# Side-chain substitutions in a minibinder against a DUF427 protein

The target was a bacterial DUF427 domain-containing protein.

Target sequence: MKAIIDGVVIAQANESDLVRIEGNWYFPPASVKAEYLTKSPTAYTCSWKGACQYYTLEVNGQSYQDRAFSYDDLIPGAVERVGTDFSRYVSFWKDVSVEE

Starting minibinder sequence: QVEVELYGGLRVRVPRAFAEAIHALHDRLAFADSPEEWERAFERFWAEVLRRGVDPALVREVFRRTLAQYKKLSAPGSEGEFLEALVRFLERRQ

The two are predicted to dock like this:
Amino acid sequence: MKAIIDGVVIAQANESDLVRIEGNWYFPPASVKAEYLTKSPTAYTCSWKGACQYYTLEVNGQSYQDRAFSYDDLIPGAVERVGTDFSRYVSFWKDVSVEE
Amino acid sequence: QVEVELYGGLRVRVPRAFAEAIHALHDRLAFADSPEEWERAFERFWAEVLRRGVDPALVREVFRRTLAQYKKLSAPGSEGEFLEALVRFLERRQ
Repeated sequence: MKAIIDGVVIAQANESDLVRIEGNWYFPPASVKAEYLTKSPTAYTCSWKGACQYYTLEVNGQSYQDRAFSYDDLIPGAVERVGTDFSRYVSFWKDVSVEE
Repeated sequence: QVEVELYGGLRVRVPRAFAEAIHALHDRLAFADSPEEWERAFERFWAEVLRRGVDPALVREVFRRTLAQYKKLSAPGSEGEFLEALVRFLERRQ
């Protein structure tokens, strides 16, 4: 599984290492190329996952605001609901494609 | 009645049966990967609400408020989409 934006692979892992939650693919932190990610001040809190950390992607000299996100401090019920600890796993949306 | 926190930080007091149905809905949505799977989760939620005698008008009002609160936030991924789909689903159930 690869996360791709502007022709650049920014995360890659085997599907068995990913978590799928609410239709979004979550990548293990080690599988994400951190050099493309900058923490964003955009605020959001999910009622059951907790505080969301957004990231802006910097790729090929372009800035893609809030295209990645993670939940770094999960509310205890979140792990029980999903069946695995996905804290700090990174998901992508909008311009980022996730494909095999 | 019990207090629940919903998307966007909305806190409401609702009958316990409604709160339990909301919890079950979130359990199902966690593993729903498509609009078709959302629809099935909504159908089960609606059936449980009706079976437990929860006022349908209360359910529609709570989720209209939740969606309105949610739209004021930058929610990631599919979270906004399934809430919009849920509100439309509930509006069709007169």

All structures and outcomes described here were predicted by computation, and none was measured in an experiment.

## Trial 1: D33W

The substitution D33W, in a binder loop, sharply decreased predicted affinity. The binder's Asp33 had formed a salt bridge with target Arg20 and a hydrogen bond to the backbone of target Gly23, lying against both. With tryptophan, the complex could not be modelled reliably. Losing the charge pair while adding a bulky ring was the likely cause. The starting design remained the incumbent, meaning the best design so far.

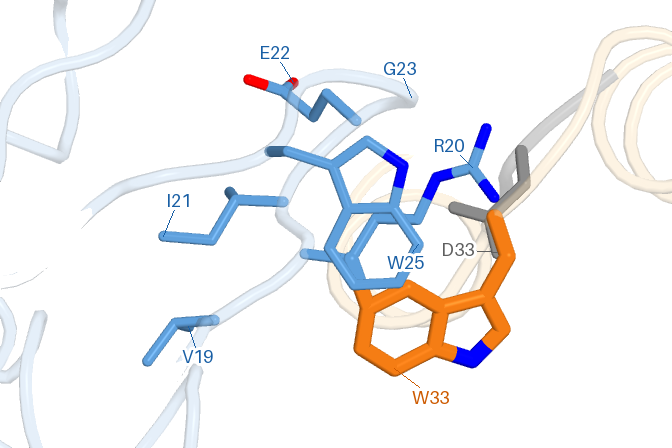
The D33W site, with the old side chain in gray, the new one in orange, and target residues including Arg20, Glu22 and Gly23 in blue. The close-ups each come from a single predicted structure, whose polar contacts are dashed; a bond that most other predictions lack is treated as absent in the text.

## Trial 2: A30L

A30L, in the binder's first helix, was predicted to weaken binding greatly and was discarded. Binder Ala30 had nestled against target Trp48 and Arg81 while its backbone hydrogen-bonded to that of target Glu22. The leucine variant gave no dependable bound structure. A backbone held so close to the target probably left little room for more than a methyl group.

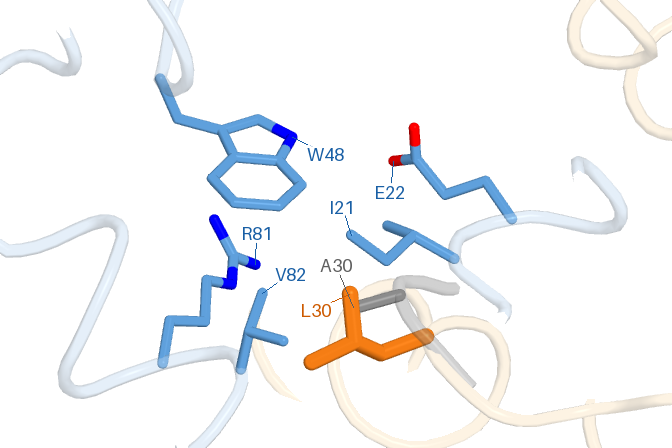
A30L beside target Glu22, Trp48 and Arg81.

## Trial 3: H26Q

Predicted affinity was essentially unchanged by H26Q, also in the first helix. Binder His26 had rested against target Arg81, whereas glutamine hydrogen-bonded to target Ser47 and lay against target Trp48. Elsewhere, binder Asp33 lost its hydrogen bond to the backbone of target Gly23. The gains and losses may have cancelled, and the incumbent kept histidine.

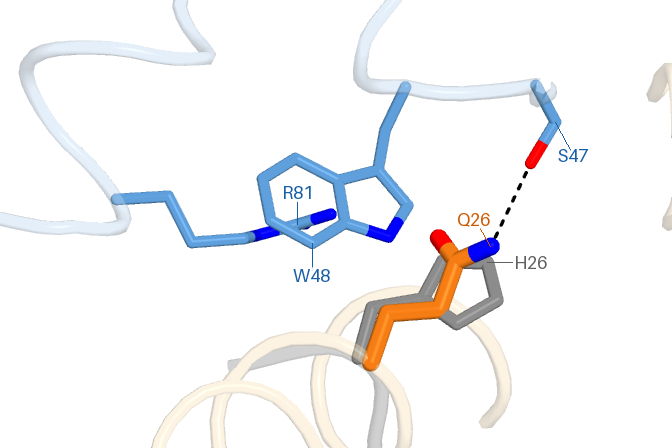
H26Q with target Ser47, Trp48 and Arg81.

## Trial 4: Y7D

With Y7D, in the binder's first strand, predicted affinity increased, and the variant became the incumbent. Binder Tyr7 had hydrogen-bonded to target Glu22 and Trp48. The much shorter aspartate bonded instead to both the side chain and the backbone of target Ser47.

Next to it, binder Gly8 gained a backbone-to-backbone hydrogen bond with target Thr45, while farther away binder Glu79 stopped packing against target Tyr44. A carboxylate is a good acceptor for hydroxyl and backbone NH groups, and the shorter side chain may also have let this edge of the binder settle closer to the target loop.

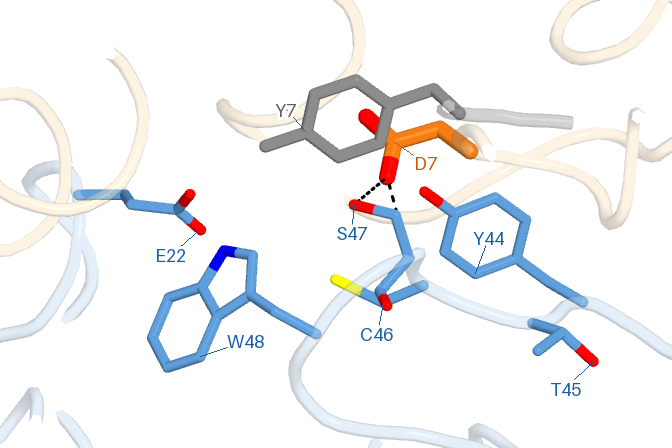
Y7D among target Glu22, Thr45, Ser47 and Trp48.

## Trial 5: E79D

Shortening an acid in the binder's fourth helix through E79D decreased predicted affinity, so glutamate stayed. Either acid formed a salt bridge with target Lys49, hydrogen-bonded to target Tyr44 and sat near the like charge of target Glu22. Aspartate added packing against Tyr44 but lost the hydrogen bond to target Tyr71. This suggested that the position needed reach as well as charge.

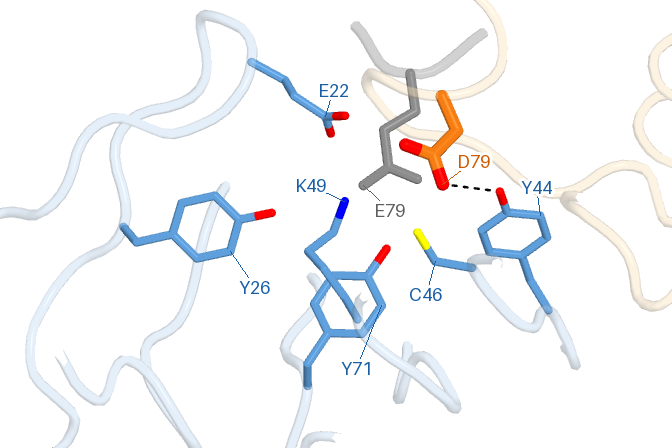
E79D and target Glu22, Tyr44, Lys49 and Tyr71.

## Trial 6: D27Q

D27Q, in the binder's first helix, caused a large decrease in predicted affinity and was not kept. Binder Asp27 had made a salt bridge with target Arg81. The glutamine variant could not be placed on the target with confidence, so its contacts were unknown. An amide can form hydrogen bonds but cannot balance an arginine's charge, which plausibly accounted for part of the loss.

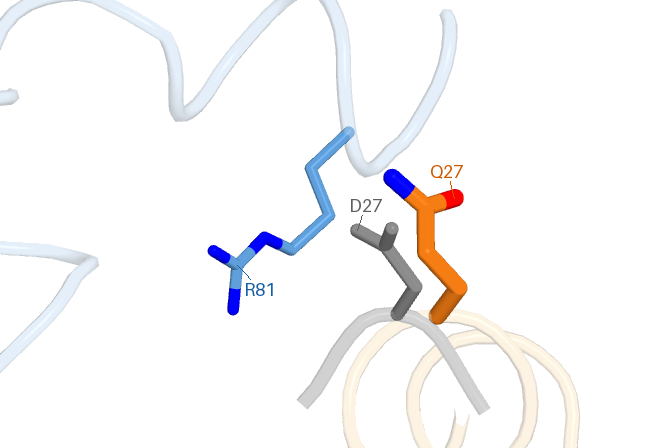
D27Q next to target Arg81.

## Trial 7: E5L

The first-strand substitution E5L was predicted to strengthen binding and joined Y7D in the incumbent. Binder Glu5 had only grazed target Thr45 and Ser47, whereas leucine packed against Ser47. A charged group is costly to withdraw from water unless it finds a partner, so a nonpolar side chain may have covered this patch more cheaply.

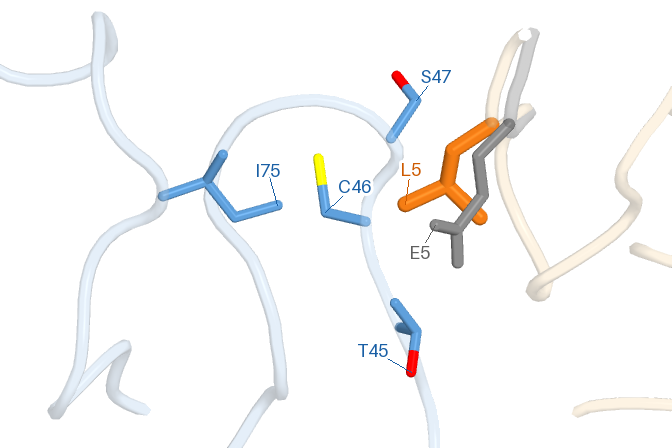
E5L near target Thr45, Cys46 and Ser47.

## Trial 8: S78N

Predicted affinity increased with S78N, in the binder's fourth helix, and the substitution was carried forward. In the incumbent, Ser78 had made only marginal contact with target Asn24. Asparagine lay against that residue, hydrogen-bonded to it through both side chain and backbone, and also bonded to the backbone of target Glu22. A somewhat larger polar side chain appeared to fill a space that serine had left open.

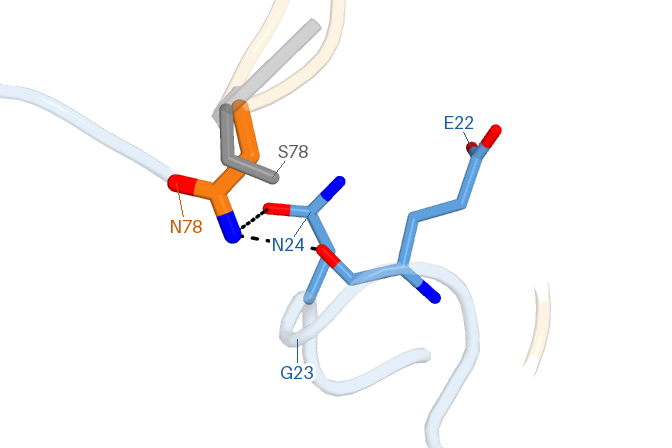
S78N alongside target Glu22, Gly23 and Asn24.

## Trial 9: D33L

D33L, in the loop after the binder's first helix, was predicted to weaken binding and was set aside. Leucine still touched target Arg20, but it gave up aspartate's salt bridge to that residue, along with the packing and hydrogen bond at target Gly23. Together with the tryptophan result, this implied that nonpolar contact could not replace the acid's polar interactions. Leucine's smaller bulk may explain why it cost less than tryptophan.

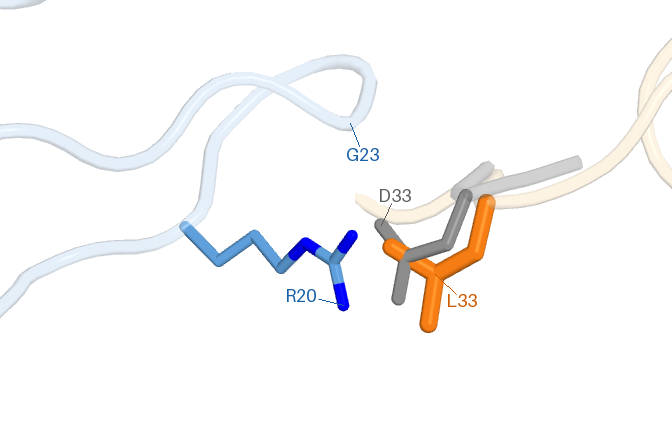
D33L with target Arg20 and Gly23.

## Trial 10: D27S

Predicted affinity decreased when D27S was made in the first helix, and the incumbent stood. The salt bridge from binder Asp27 to target Arg81 gave way to a hydrogen bond from serine. Keeping a polar link may have made the loss milder than with glutamine, but a neutral hydroxyl seemed a poorer partner for arginine than a carboxylate.

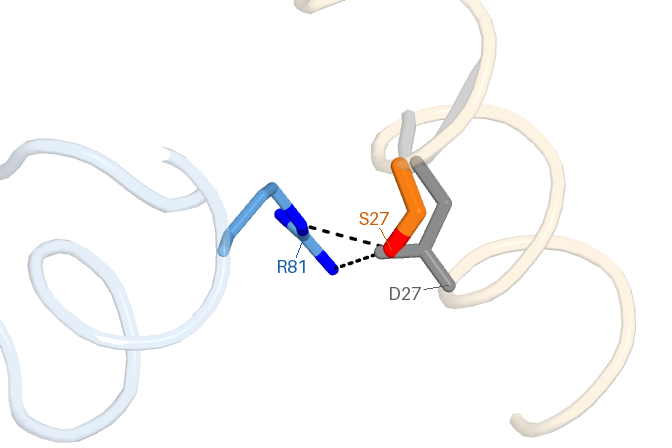
D27S beside target Arg81.

## Trial 11: H26F

H26F, in the first helix, was predicted to weaken binding severely and was rejected. By this stage the incumbent's His26 hydrogen-bonded to target Ser47 and leaned on target Trp48, much as glutamine had earlier. Phenylalanine touched both target residues but offered no hydrogen bond. Covering the serine with a larger ring that could not satisfy its hydroxyl was a likely source of the penalty.

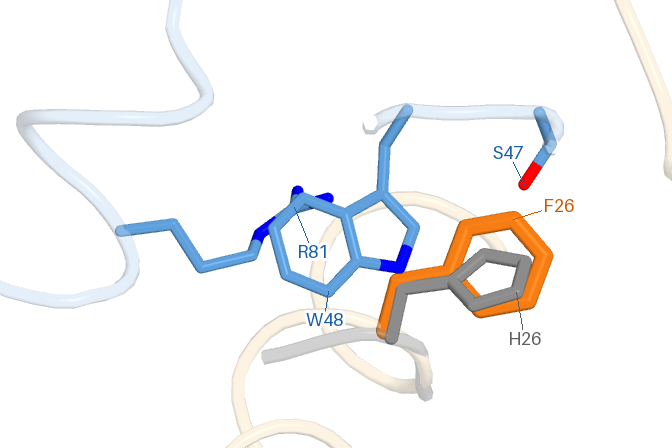
H26F near target Ser47, Trp48 and Arg81.

## Trial 12: H26Y

At the same binder position, H26Y steeply decreased predicted affinity, so histidine was retained. Tyrosine preserved the packing against target Trp48 but not the hydrogen bond to target Ser47. Its hydroxyl sits much farther from the backbone than the polar atoms of histidine or glutamine. The position therefore seemed to require a polar group at a particular distance.

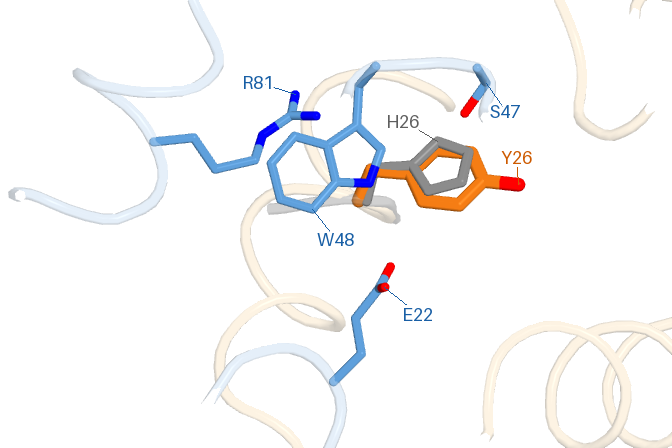
H26Y among target Glu22, Ser47, Trp48 and Arg81.

## Trial 13: Y70V

Y70V, in the binder's third helix, increased predicted affinity and entered the incumbent. Despite its size, binder Tyr70 had scarcely contacted target Tyr44, whereas valine sat against the ring. Binder Ser74 also gained packing against target Tyr54. The compact, branched side chain probably let this part of the binder fit the target's aromatic surface more closely.

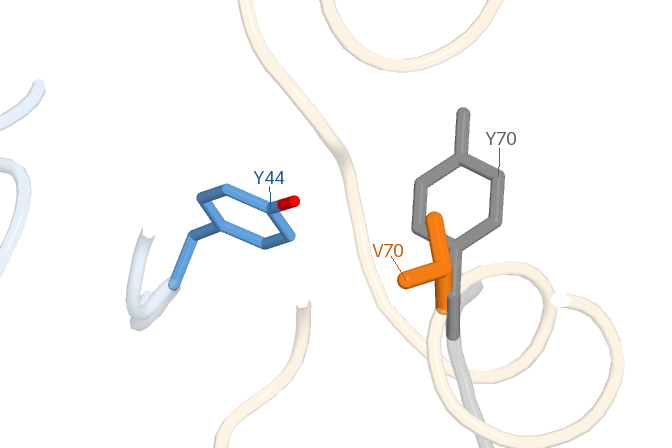
Y70V next to target Tyr44.

## Trial 14: A75P

The substitution A75P, in the loop before the binder's fourth helix, left predicted affinity about where it was. Proline lay against target Tyr44 just as alanine had. The loop apparently tolerated the more rigid residue without profiting from it, and alanine stayed in the incumbent.

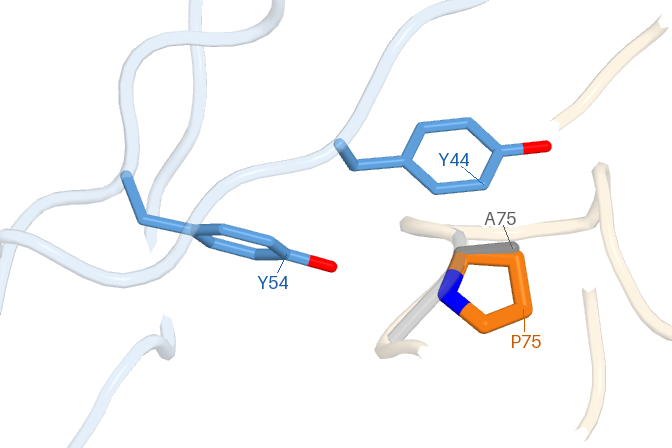
A75P with target Tyr44 and Tyr54.

## Trial 15: A75F

A75F, at the same loop position, was predicted to weaken binding and was dropped. Phenylalanine met target Trp93 in place of alanine's partner, target Tyr44, and binder Asn78 lost its side-chain hydrogen bond to target Asn24. The ring may have been too large for the space that alanine and proline occupied, so that its new contact came at the expense of existing ones.

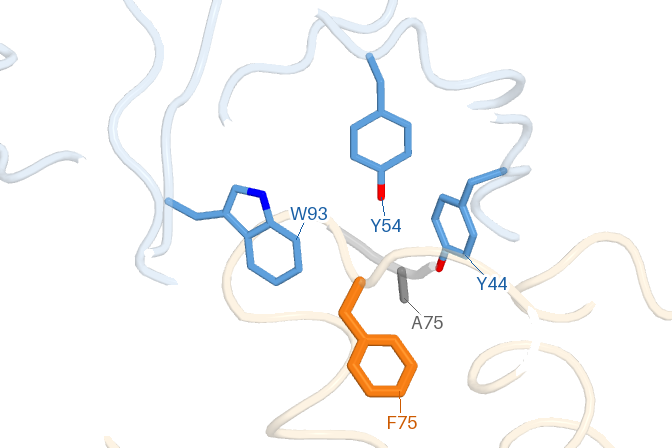
A75F among target Tyr44, Tyr54 and Trp93.

## Trial 16: N78T

No appreciable change in predicted affinity followed N78T, in the fourth helix, and the incumbent kept asparagine. Threonine reproduced the hydrogen bonds to target Asn24 and the backbone of target Glu22, as well as the packing against Asn24, although binder Ser74 no longer packed against target Tyr54. Both residues are polar and a little larger than serine, which may be why either served.

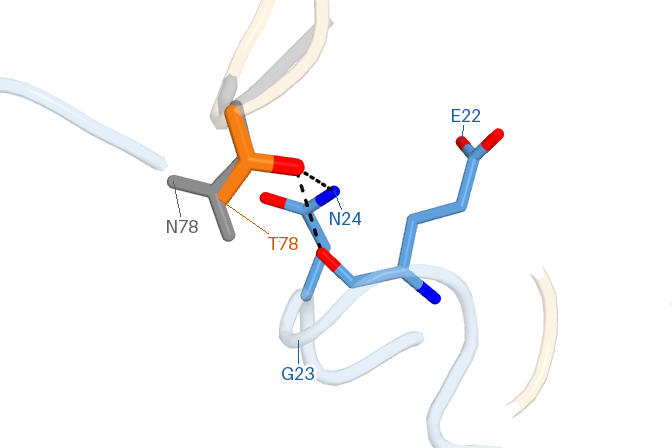
N78T beside target Glu22, Gly23 and Asn24.

## Trial 17: D27F

With D27F in the first helix, predicted affinity decreased greatly, and the variant was discarded. Phenylalanine lay against target Arg81 where aspartate had formed a salt bridge, and the backbone of binder His23 lost its hydrogen bond to the same arginine. Amide, hydroxyl and aromatic replacements had all fallen short, pointing to negative charge as the valuable feature at this position.

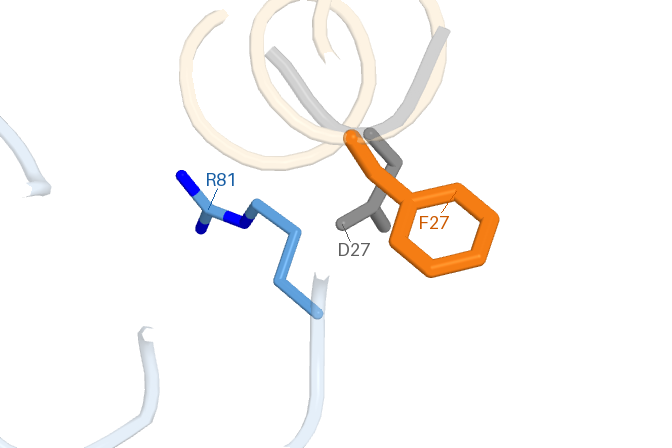
D27F and target Arg81.

## Trial 18: F82I

F82I, in the binder's fourth helix, was predicted to strengthen binding and was adopted. Phenylalanine and isoleucine both rested against target Glu22, so the contacts did not explain the gain. The smaller aliphatic side chain may simply have fitted more comfortably.

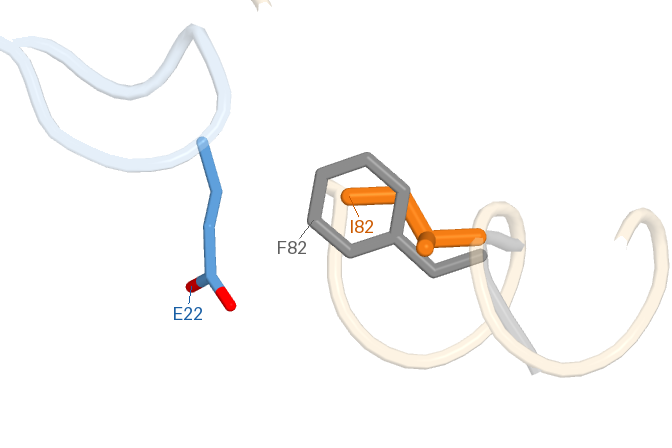
F82I alongside target Glu22.

## The best design and what the target favored

The best design overall combined E5L, Y7D, Y70V, S78N and F82I. Its predicted affinity was far higher than that of the starting design, and its interface was modelled with confidence.

Final sequence: QVEVLLDGGLRVRVPRAFAEAIHALHDRLAFADSPEEWERAFERFWAEVLRRGVDPALVREVFRRTLAQVKKLSAPGNEGEILEALVRFLERRQ

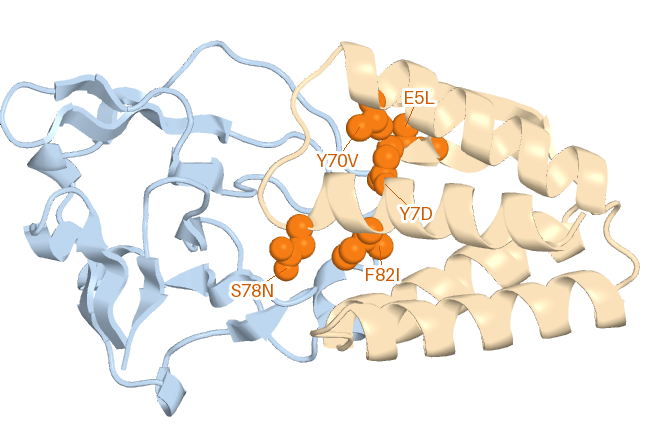
The whole final complex, with the target in pale blue, the binder in pale orange and the side chains that differ from the start as orange spheres.

The predictions favored binder acids facing the target's basic residues: Asp27 opposite target Arg81, Asp33 opposite target Arg20, and Glu79 opposite target Lys49, with enough length to reach target Tyr71 too. They also favored well-placed hydrogen-bonding groups. Binder Asp7 and His26 both engaged target Ser47, with glutamine a comparable option at position 26 when tried, while asparagine or threonine at binder position 78 suited target Asn24 and the backbone of target Glu22.

For packing, the predictions preferred small or medium nonpolar side chains on the binder. These were Leu5 against target Ser47, Ala30 against target Trp48 and Arg81, Ile82 against target Glu22, and Val70 together with alanine or proline at position 75 against target Tyr44.

By the same predictions, the changes to avoid in the binder were removing the charge at position 27 or 33, shortening the acid at 79, placing phenylalanine or tyrosine at 26, and crowding position 30 or 75 with a bulky side chain.